Engineer: The target is a helicase associated domain-containing protein from an unclassified Streptomyces: MKASITRALADARLDDARQYRAAHGHLDPPAPTVVNGRRLDAWIRVQRARRHLGRLTPQQITALDELAIRW

The starting binder is this nanobody: QVQLVESGGGLVQAGASLRLSCAASGSILTSGFVVMGWYRQAPGKQRELVAAIDVNDGVTNYADSVKGRFTISRDRAKNMVYLQMNSLKPEDTAVYYCNFLSYYGDIYQDSWGQGTQVTVSS

The predicted pose of the binder on its target:
Amino acid sequence: MKASITRALADARLDDARQYRAAHGHLDPPAPTVVNGRRLDAWIRVQRARRHLGRLTPQQITALDELAIRW
Amino acid sequence: QVQLVESGGGLVQAGASLRLSCAASGSILTSGFVVMGWYRQAPGKQRELVAAIDVNDGVTNYADSVKGRFTISRDRAKNMVYLQMNSLKPEDTAVYYCNFLSYYGDIYQDSWGQGTQVTVSS
């Protein structure tokens, strides 16, 4: 269903972050950093901006906090 | 590419006001997530967020240290963002940078201006 596809795409970006964190011990990828063909550094920058504007759900914030994102 | 030009900085006394302007030009993407903001960097410190505005719906956020004193606003037709800075304190002394951030369909833009100096004397 469309909702499942949207969640799968969102999960893919979070999985990229998980892979990077597991490999490097932090979530501060330098620009440019590509994981699975996607710019992880860009996505992290955007999540910080979304957080600052109140666009992230508590669940999204928790998932990124568990990966040691710096806000 | 987006080009950003800041203006309006200067030397003022504590308690004064300044208004910063940021003019955006070039290939401006307005689909998806689009944010403009003001950051500042004092000597020996890391760059910090001051204020941000969602270009499309006008939602704003401010650093705690500037709430009630600074106001971010936009002029969508002119691609301008402003920072009204009231009740300035010496602690506000910094280079102020404008930022344009957009993200849509894996298209990413993260552009910065050259900065404008704000100096607040006691």

Where does it sit?

Analyst: On a largely helical, arginine-rich face of the target, including Arg13 and the stretch from Ala42 to Arg55. Numbering is sequential along each chain, not an antibody scheme. Every binding verdict is predicted from a modelled structure; nothing is measured.

Engineer: The first round makes D57Y in CDR2 and N99Y in CDR3. Binder Asp57 forms a salt bridge with target Arg55, and Asn99 hydrogen-bonds to target Arg45. Is the variant tighter or looser than the start, our incumbent?

Analyst: Looser, by prediction. Both tyrosines only graze their arginines, and the binder's Val59, Leu101 and Tyr103 each lose a contact. The rings probably substitute poorly for compact polar partners.

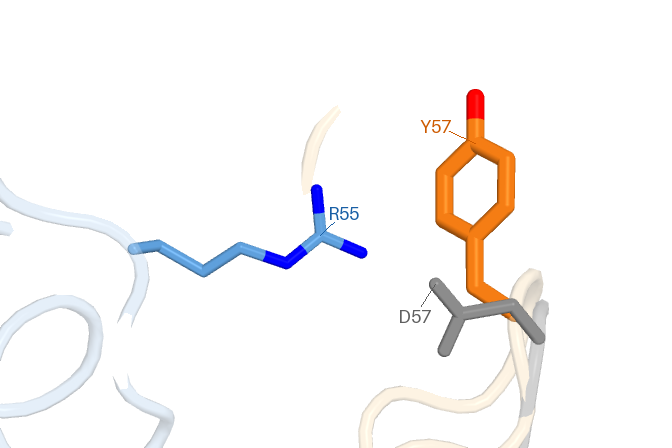
D57Y beside target Arg55, with the old side chain gray, the new one orange and the target blue. These views use one predicted model apiece and draw its polar contacts as dashes; the text goes by what most predictions agree on, which may be fewer bonds.

Engineer: Next come V35I in CDR1 and L101W in CDR3, where the old residues rest on target Leu53 and Arg45 respectively. Would swapping to this variant improve our hit?

Analyst: No, it is a large predicted setback. No reliable pose emerges. Both mutations add bulk, so crowding is plausible, but either could be responsible.

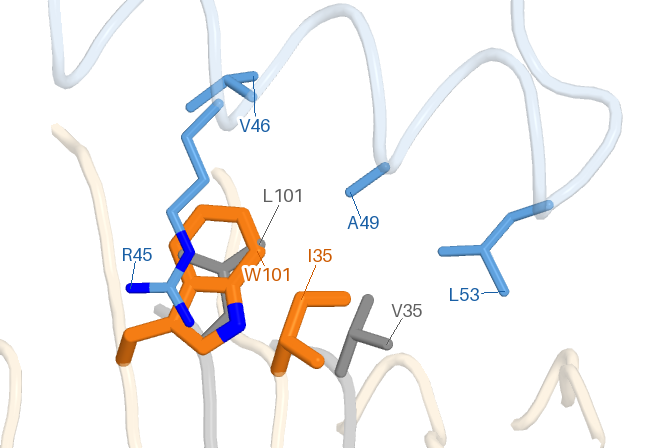
L101W and V35I with target Arg45, Val46, Ala49 and Leu53.

Engineer: Phe33 in CDR1 lies against target Val46, Ala49, Arg50 and Leu53, while Tyr108 in CDR3 covers target Ala42 and Val46. Estimate whether F33T with Y108Q improves, impairs or maintains binding.

Analyst: It likely impairs it, severely in the prediction. The binder cannot be placed with confidence. Removing both rings probably leaves a largely nonpolar patch uncovered.

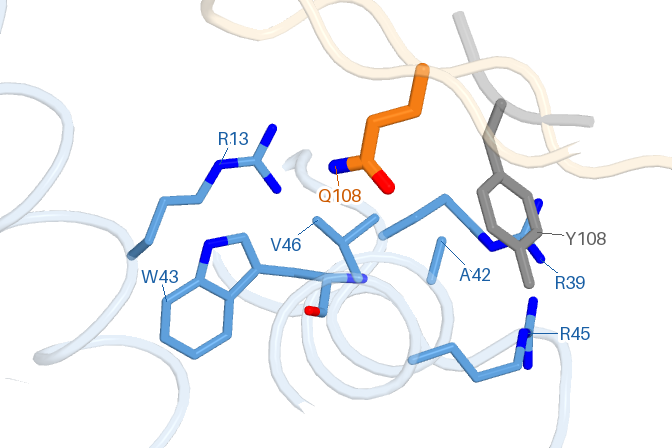
Y108Q with target Arg13, Arg39, Ala42, Trp43, Arg45 and Val46.

Engineer: F33G and Y108R replace the same two rings around target Val46. Assess whether they damage binding.

Analyst: They do; predicted binding suffers badly, and the pose is uncertain. Glycine offers no side chain for packing, and arginine may be repelled by this positive surface.

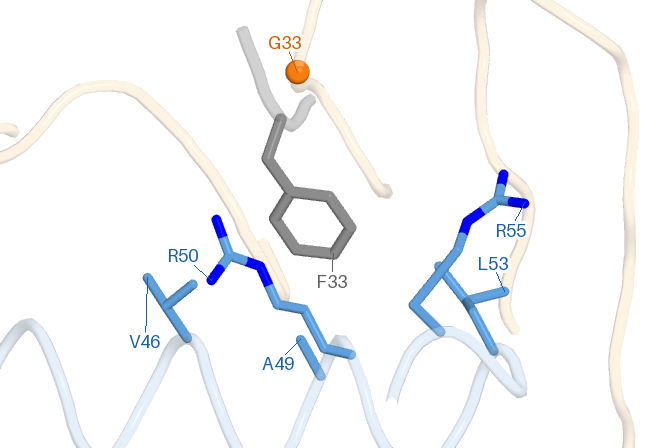
F33G, laid onto the earlier design's pose, with target Val46, Ala49, Arg50, Leu53 and Arg55.

Engineer: Now N61T in CDR2 and Y103D in CDR3. Asn61 touches target His52 and hydrogen-bonds to its backbone. Tyr103 hydrogen-bonds to target Arg13 and contacts Trp43 and Val46. True or false: this pair would favor binding.

Analyst: True, as modelled, and it becomes the incumbent. Thr61 keeps the His52 contacts and adds target Leu53. Asp103 retains only Val46, while binder Tyr108 gains target Arg39 and Trp43, and binder Val59 slips off Arg55. Threonine's methyl group and an acid near the arginines could each help.

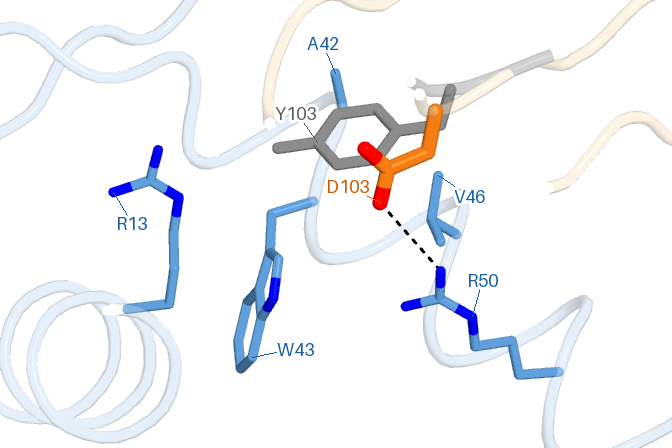
Y103D with target Arg13, Ala42, Trp43, Val46 and Arg50.

Engineer: On that design, take F33W and L101I. Phe33 occupies its helical patch, and Leu101 touches target Arg45 and Val46. True or false: these would cost some binding.

Analyst: True, much of the predicted binding is lost. With no dependable pose, I can only suggest that the larger ring or isoleucine's earlier branching fits poorly.

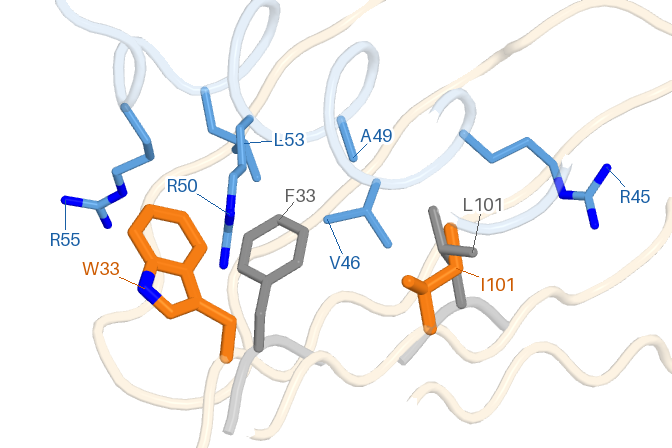
F33W and L101I with target Arg45, Val46, Ala49, Arg50, Leu53 and Arg55.

Engineer: Next are L29S in CDR1 and D106Y in CDR3. Leu29 has no consistent target contact, and Asp106 forms a salt bridge with target Arg13. Tighter or looser?

Analyst: Tighter, by prediction, so both carry forward. Ser29 has no consistent contact either, while Tyr106 lies against Arg13. An aromatic face can pack well on arginine, making D106Y the likelier contributor, though the round doesn't separate them.

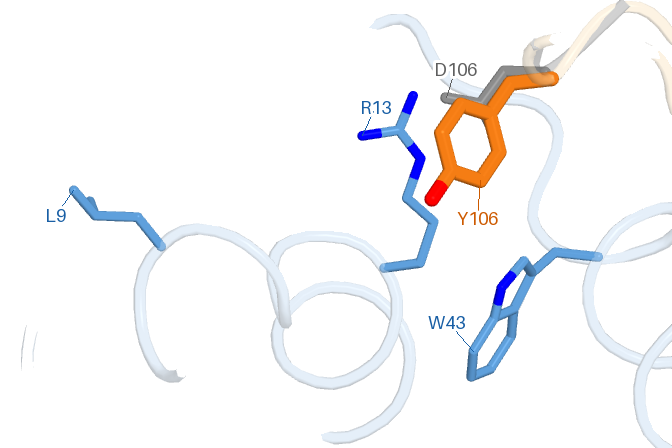
D106Y with target Leu9, Arg13 and Trp43.

Engineer: T61N and D103Y restore two starting residues. Thr61 contacts target His52 and Leu53; Asp103 touches target Val46 and now pairs with Arg50. Would this swap improve our hit?

Analyst: No, it is a major computed setback. Tyr103 regains its hydrogen bond to Arg13, but the Arg50 bridge and position 61's Leu53 contact go. Binder Tyr106 also loses target Arg13, and Tyr108 loses Arg39 and Trp43. The incumbent pair apparently helps the neighboring CDR3 rings settle.

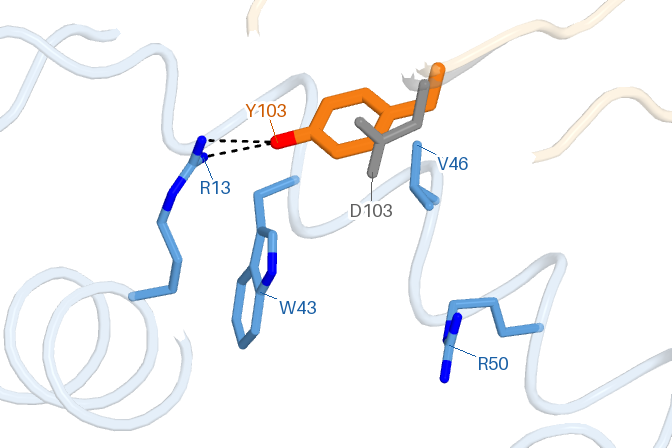
D103Y with target Arg13, Trp43, Val46 and Arg50.

Engineer: F33L and D103T change two residues that both contact target Val46 and Arg50. Do you estimate that they improve, impair or maintain binding?

Analyst: They likely impair it, by a wide predicted margin. No trustworthy pose results. Leucine is hydrophobic but lacks a flat ring, and threonine has no charge; either difference could matter.

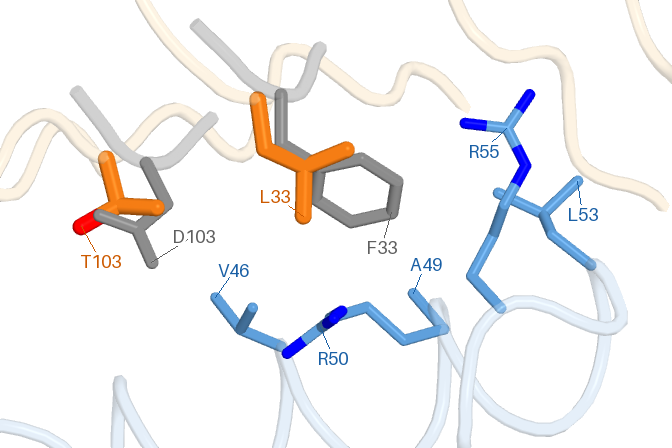
F33L and D103T with target Val46, Ala49, Arg50, Leu53 and Arg55.

Engineer: Consider N99R and Y108H. Asn99 hydrogen-bonds to target Arg45, and Tyr108 spans target Arg39, Ala42, Trp43 and Val46. Do they damage binding?

Analyst: They do; modelled binding suffers greatly, and the new contacts cannot be assigned. Arg99 could repel Arg45, and histidine may cover too little of tyrosine's patch.

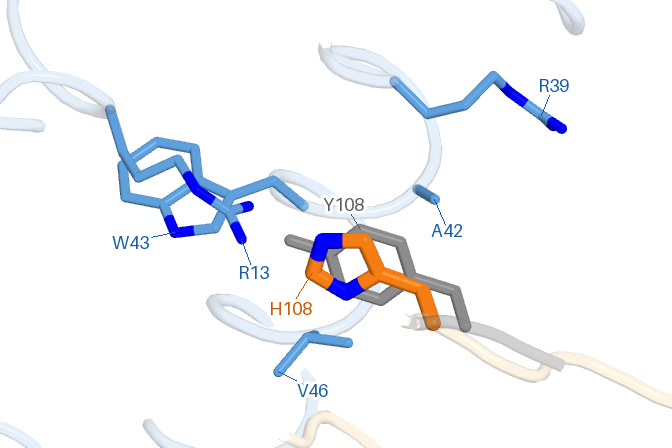
Y108H with target Arg13, Arg39, Ala42, Trp43 and Val46.

Engineer: L101Q alters the leucine on target Arg45 and Val46, and Y108G alters that same tyrosine. True or false: they would favor binding over the incumbent.

Analyst: False; they are predicted to disfavor it strongly. The binder finds no convincing placement, perhaps because both mutations strip nonpolar surface from around Val46.

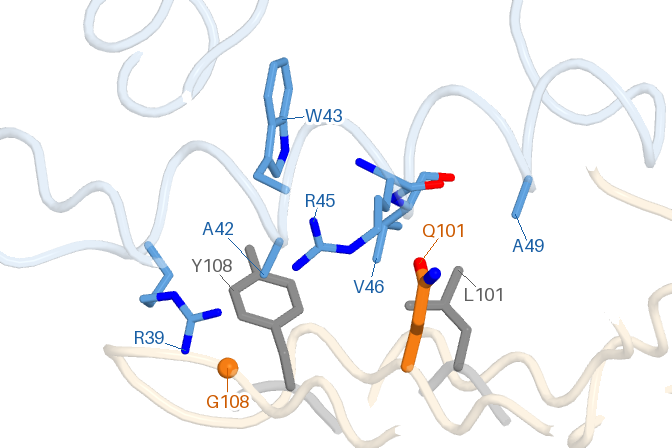
L101Q and Y108G with target Arg39, Ala42, Trp43, Arg45, Val46 and Ala49.

Engineer: D57K and D103G replace the acids paired with target Arg55 and Arg50. True or false: the binder would give up some binding.

Analyst: True, with a large expected loss. Lys57 touches Arg55, putting like charges together, and Gly103 makes no lasting contact. Binder Tyr108 gains target Arg13 but loses Arg39. Two missing salt bridges plus repulsion probably explain it.

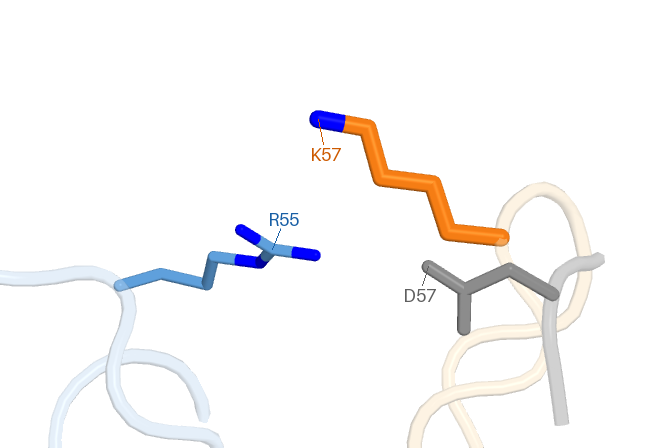
D57K beside target Arg55.

Engineer: Now D54K in CDR2, with Y108F. Asp54 also pairs with target Arg55, and Tyr108 still lies across the target from Arg39 to Val46. Tighter or looser?

Analyst: Far looser, in the prediction, with no credible pose. Charge reversal beside Arg55 is a plausible cause, so this doesn't establish whether the tyrosine's hydroxyl matters.

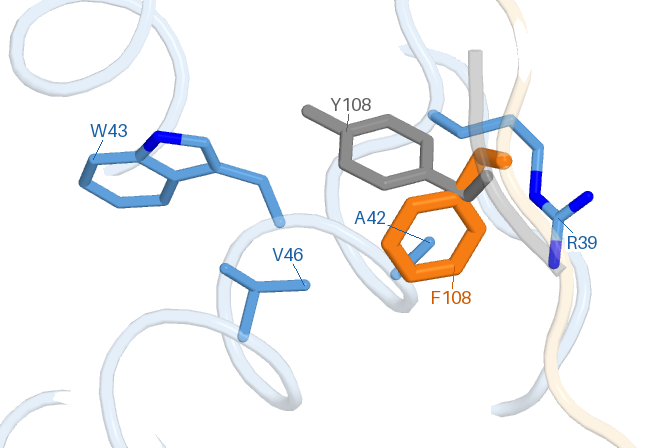
Y108F, laid onto the earlier design's pose, with target Arg39, Ala42, Trp43 and Val46.

Engineer: This round combines F33W with V59Y in CDR2. Phe33 holds its usual patch, while Val59 only brushes target Leu53 and Arg55. Would adopting them improve our hit?

Analyst: No, the predicted setback is large, and the placement is unresolved. Both variants containing Trp33 fare badly, hinting at limited room, although each carries a second mutation.

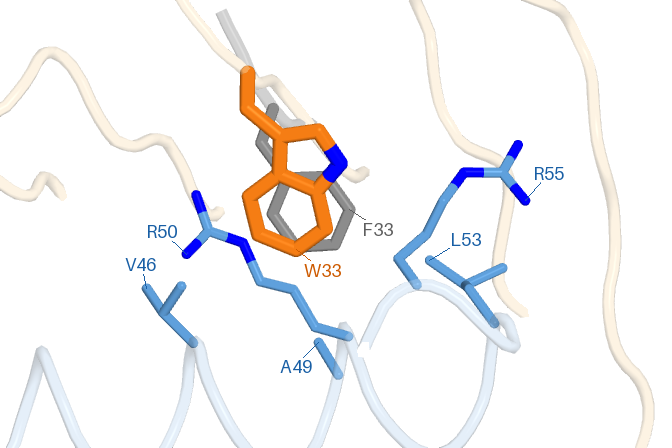
F33W with target Val46, Ala49, Arg50, Leu53 and Arg55.

Engineer: D103E comes alone. Asp103 touches target Val46 and bridges to Arg50. Estimate whether it improves, impairs or maintains binding.

Analyst: It likely improves it, according to the prediction, and joins the incumbent. Glu103 keeps both contacts and adds a salt bridge to target Arg13. Binder Tyr108 and the Gly105 backbone now hydrogen-bond to Arg13 too, and Tyr106 reaches target Arg38. The extra methylene probably lets one acid serve two arginines.

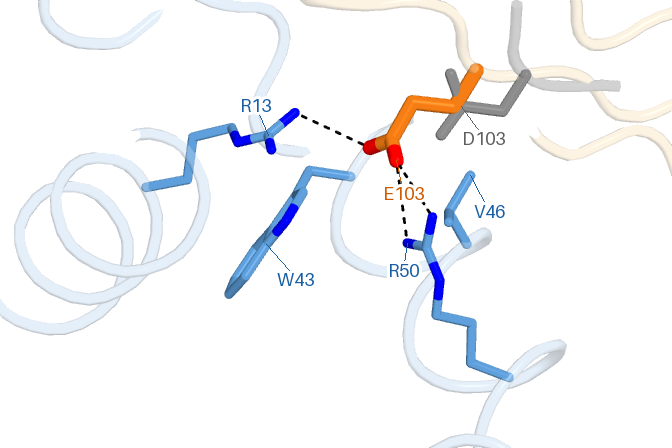
D103E with target Arg13, Trp43, Val46 and Arg50.

Engineer: F33S and Y108N replace the rings flanking target Val46, including the tyrosine now bonded to Arg13. Assess whether that damages binding.

Analyst: It does; computed binding falls sharply, leaving no pose to rely on. Small polar side chains presumably cannot reproduce the rings' broad packing.

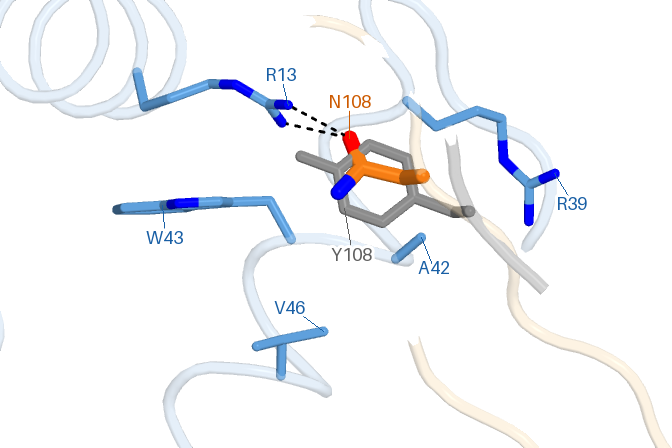
Y108N with target Arg13, Arg39, Ala42, Trp43 and Val46.

Engineer: Take F33Y with G105L in CDR3. Phe33 contacts target Val46, Ala49, Arg50 and Leu53, and Gly105's backbone bonds to target Arg13. True or false: these would favor binding.

Analyst: False; the prediction strongly disfavors them. Tyr33 hydrogen-bonds to Arg50's backbone but loses Leu53, and Leu105 holds no stable contact. Binder Glu103 loses target Arg13 and Val46, and framework Trp112 loses target Arg45. The hydroxyl may shift the ring, or leucine may distort a loop that needs glycine's flexibility.

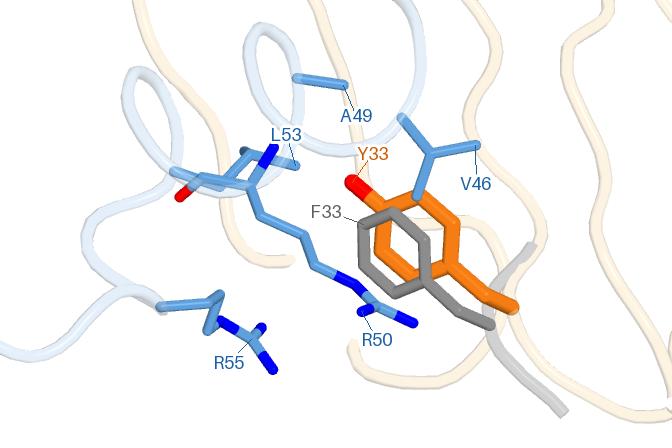
F33Y with target Val46, Ala49, Arg50, Leu53 and Arg55.

Engineer: Which design is best overall?

Analyst: The one carrying L29S, N61T, Y103E and D106Y, which has a confidently modelled interface and is predicted to bind far better than the start: QVQLVESGGGLVQAGASLRLSCAASGSISTSGFVVMGWYRQAPGKQRELVAAIDVNDGVTTYADSVKGRFTISRDRAKNMVYLQMNSLKPEDTAVYYCNFLSEYGYIYQDSWGQGTQVTVSS

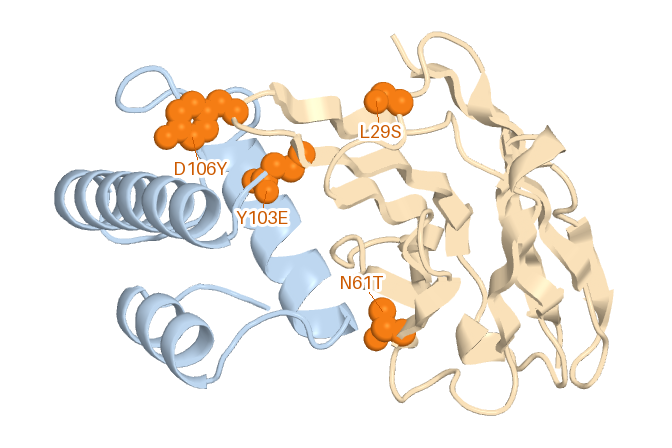
The final complex, with the target pale blue, the binder pale orange and side chains that differ from the start as orange spheres.

Engineer: What does this target want from a binder?

Analyst: The predictions favor a nonpolar center bordered by partners for arginine. In the center, binder Phe33, Leu101 and Tyr108 surround target Val46, while Val35 and Thr61 meet target Leu53. Around it, binder Asp54 and Asp57 pair with target Arg55, Asn99 and Asp110 engage target Arg45, and the longer acid Glu103 spans target Arg13 and Arg50. Binder Gly105 and the Tyr106 ring also hold Arg13.

They disfavor adding positive charge, removing the acids at 54, 57 or 103, and shrinking or enlarging the central side chains. Only D103E appears alone, so the other preferences are inferences from paired mutations and modelled contacts.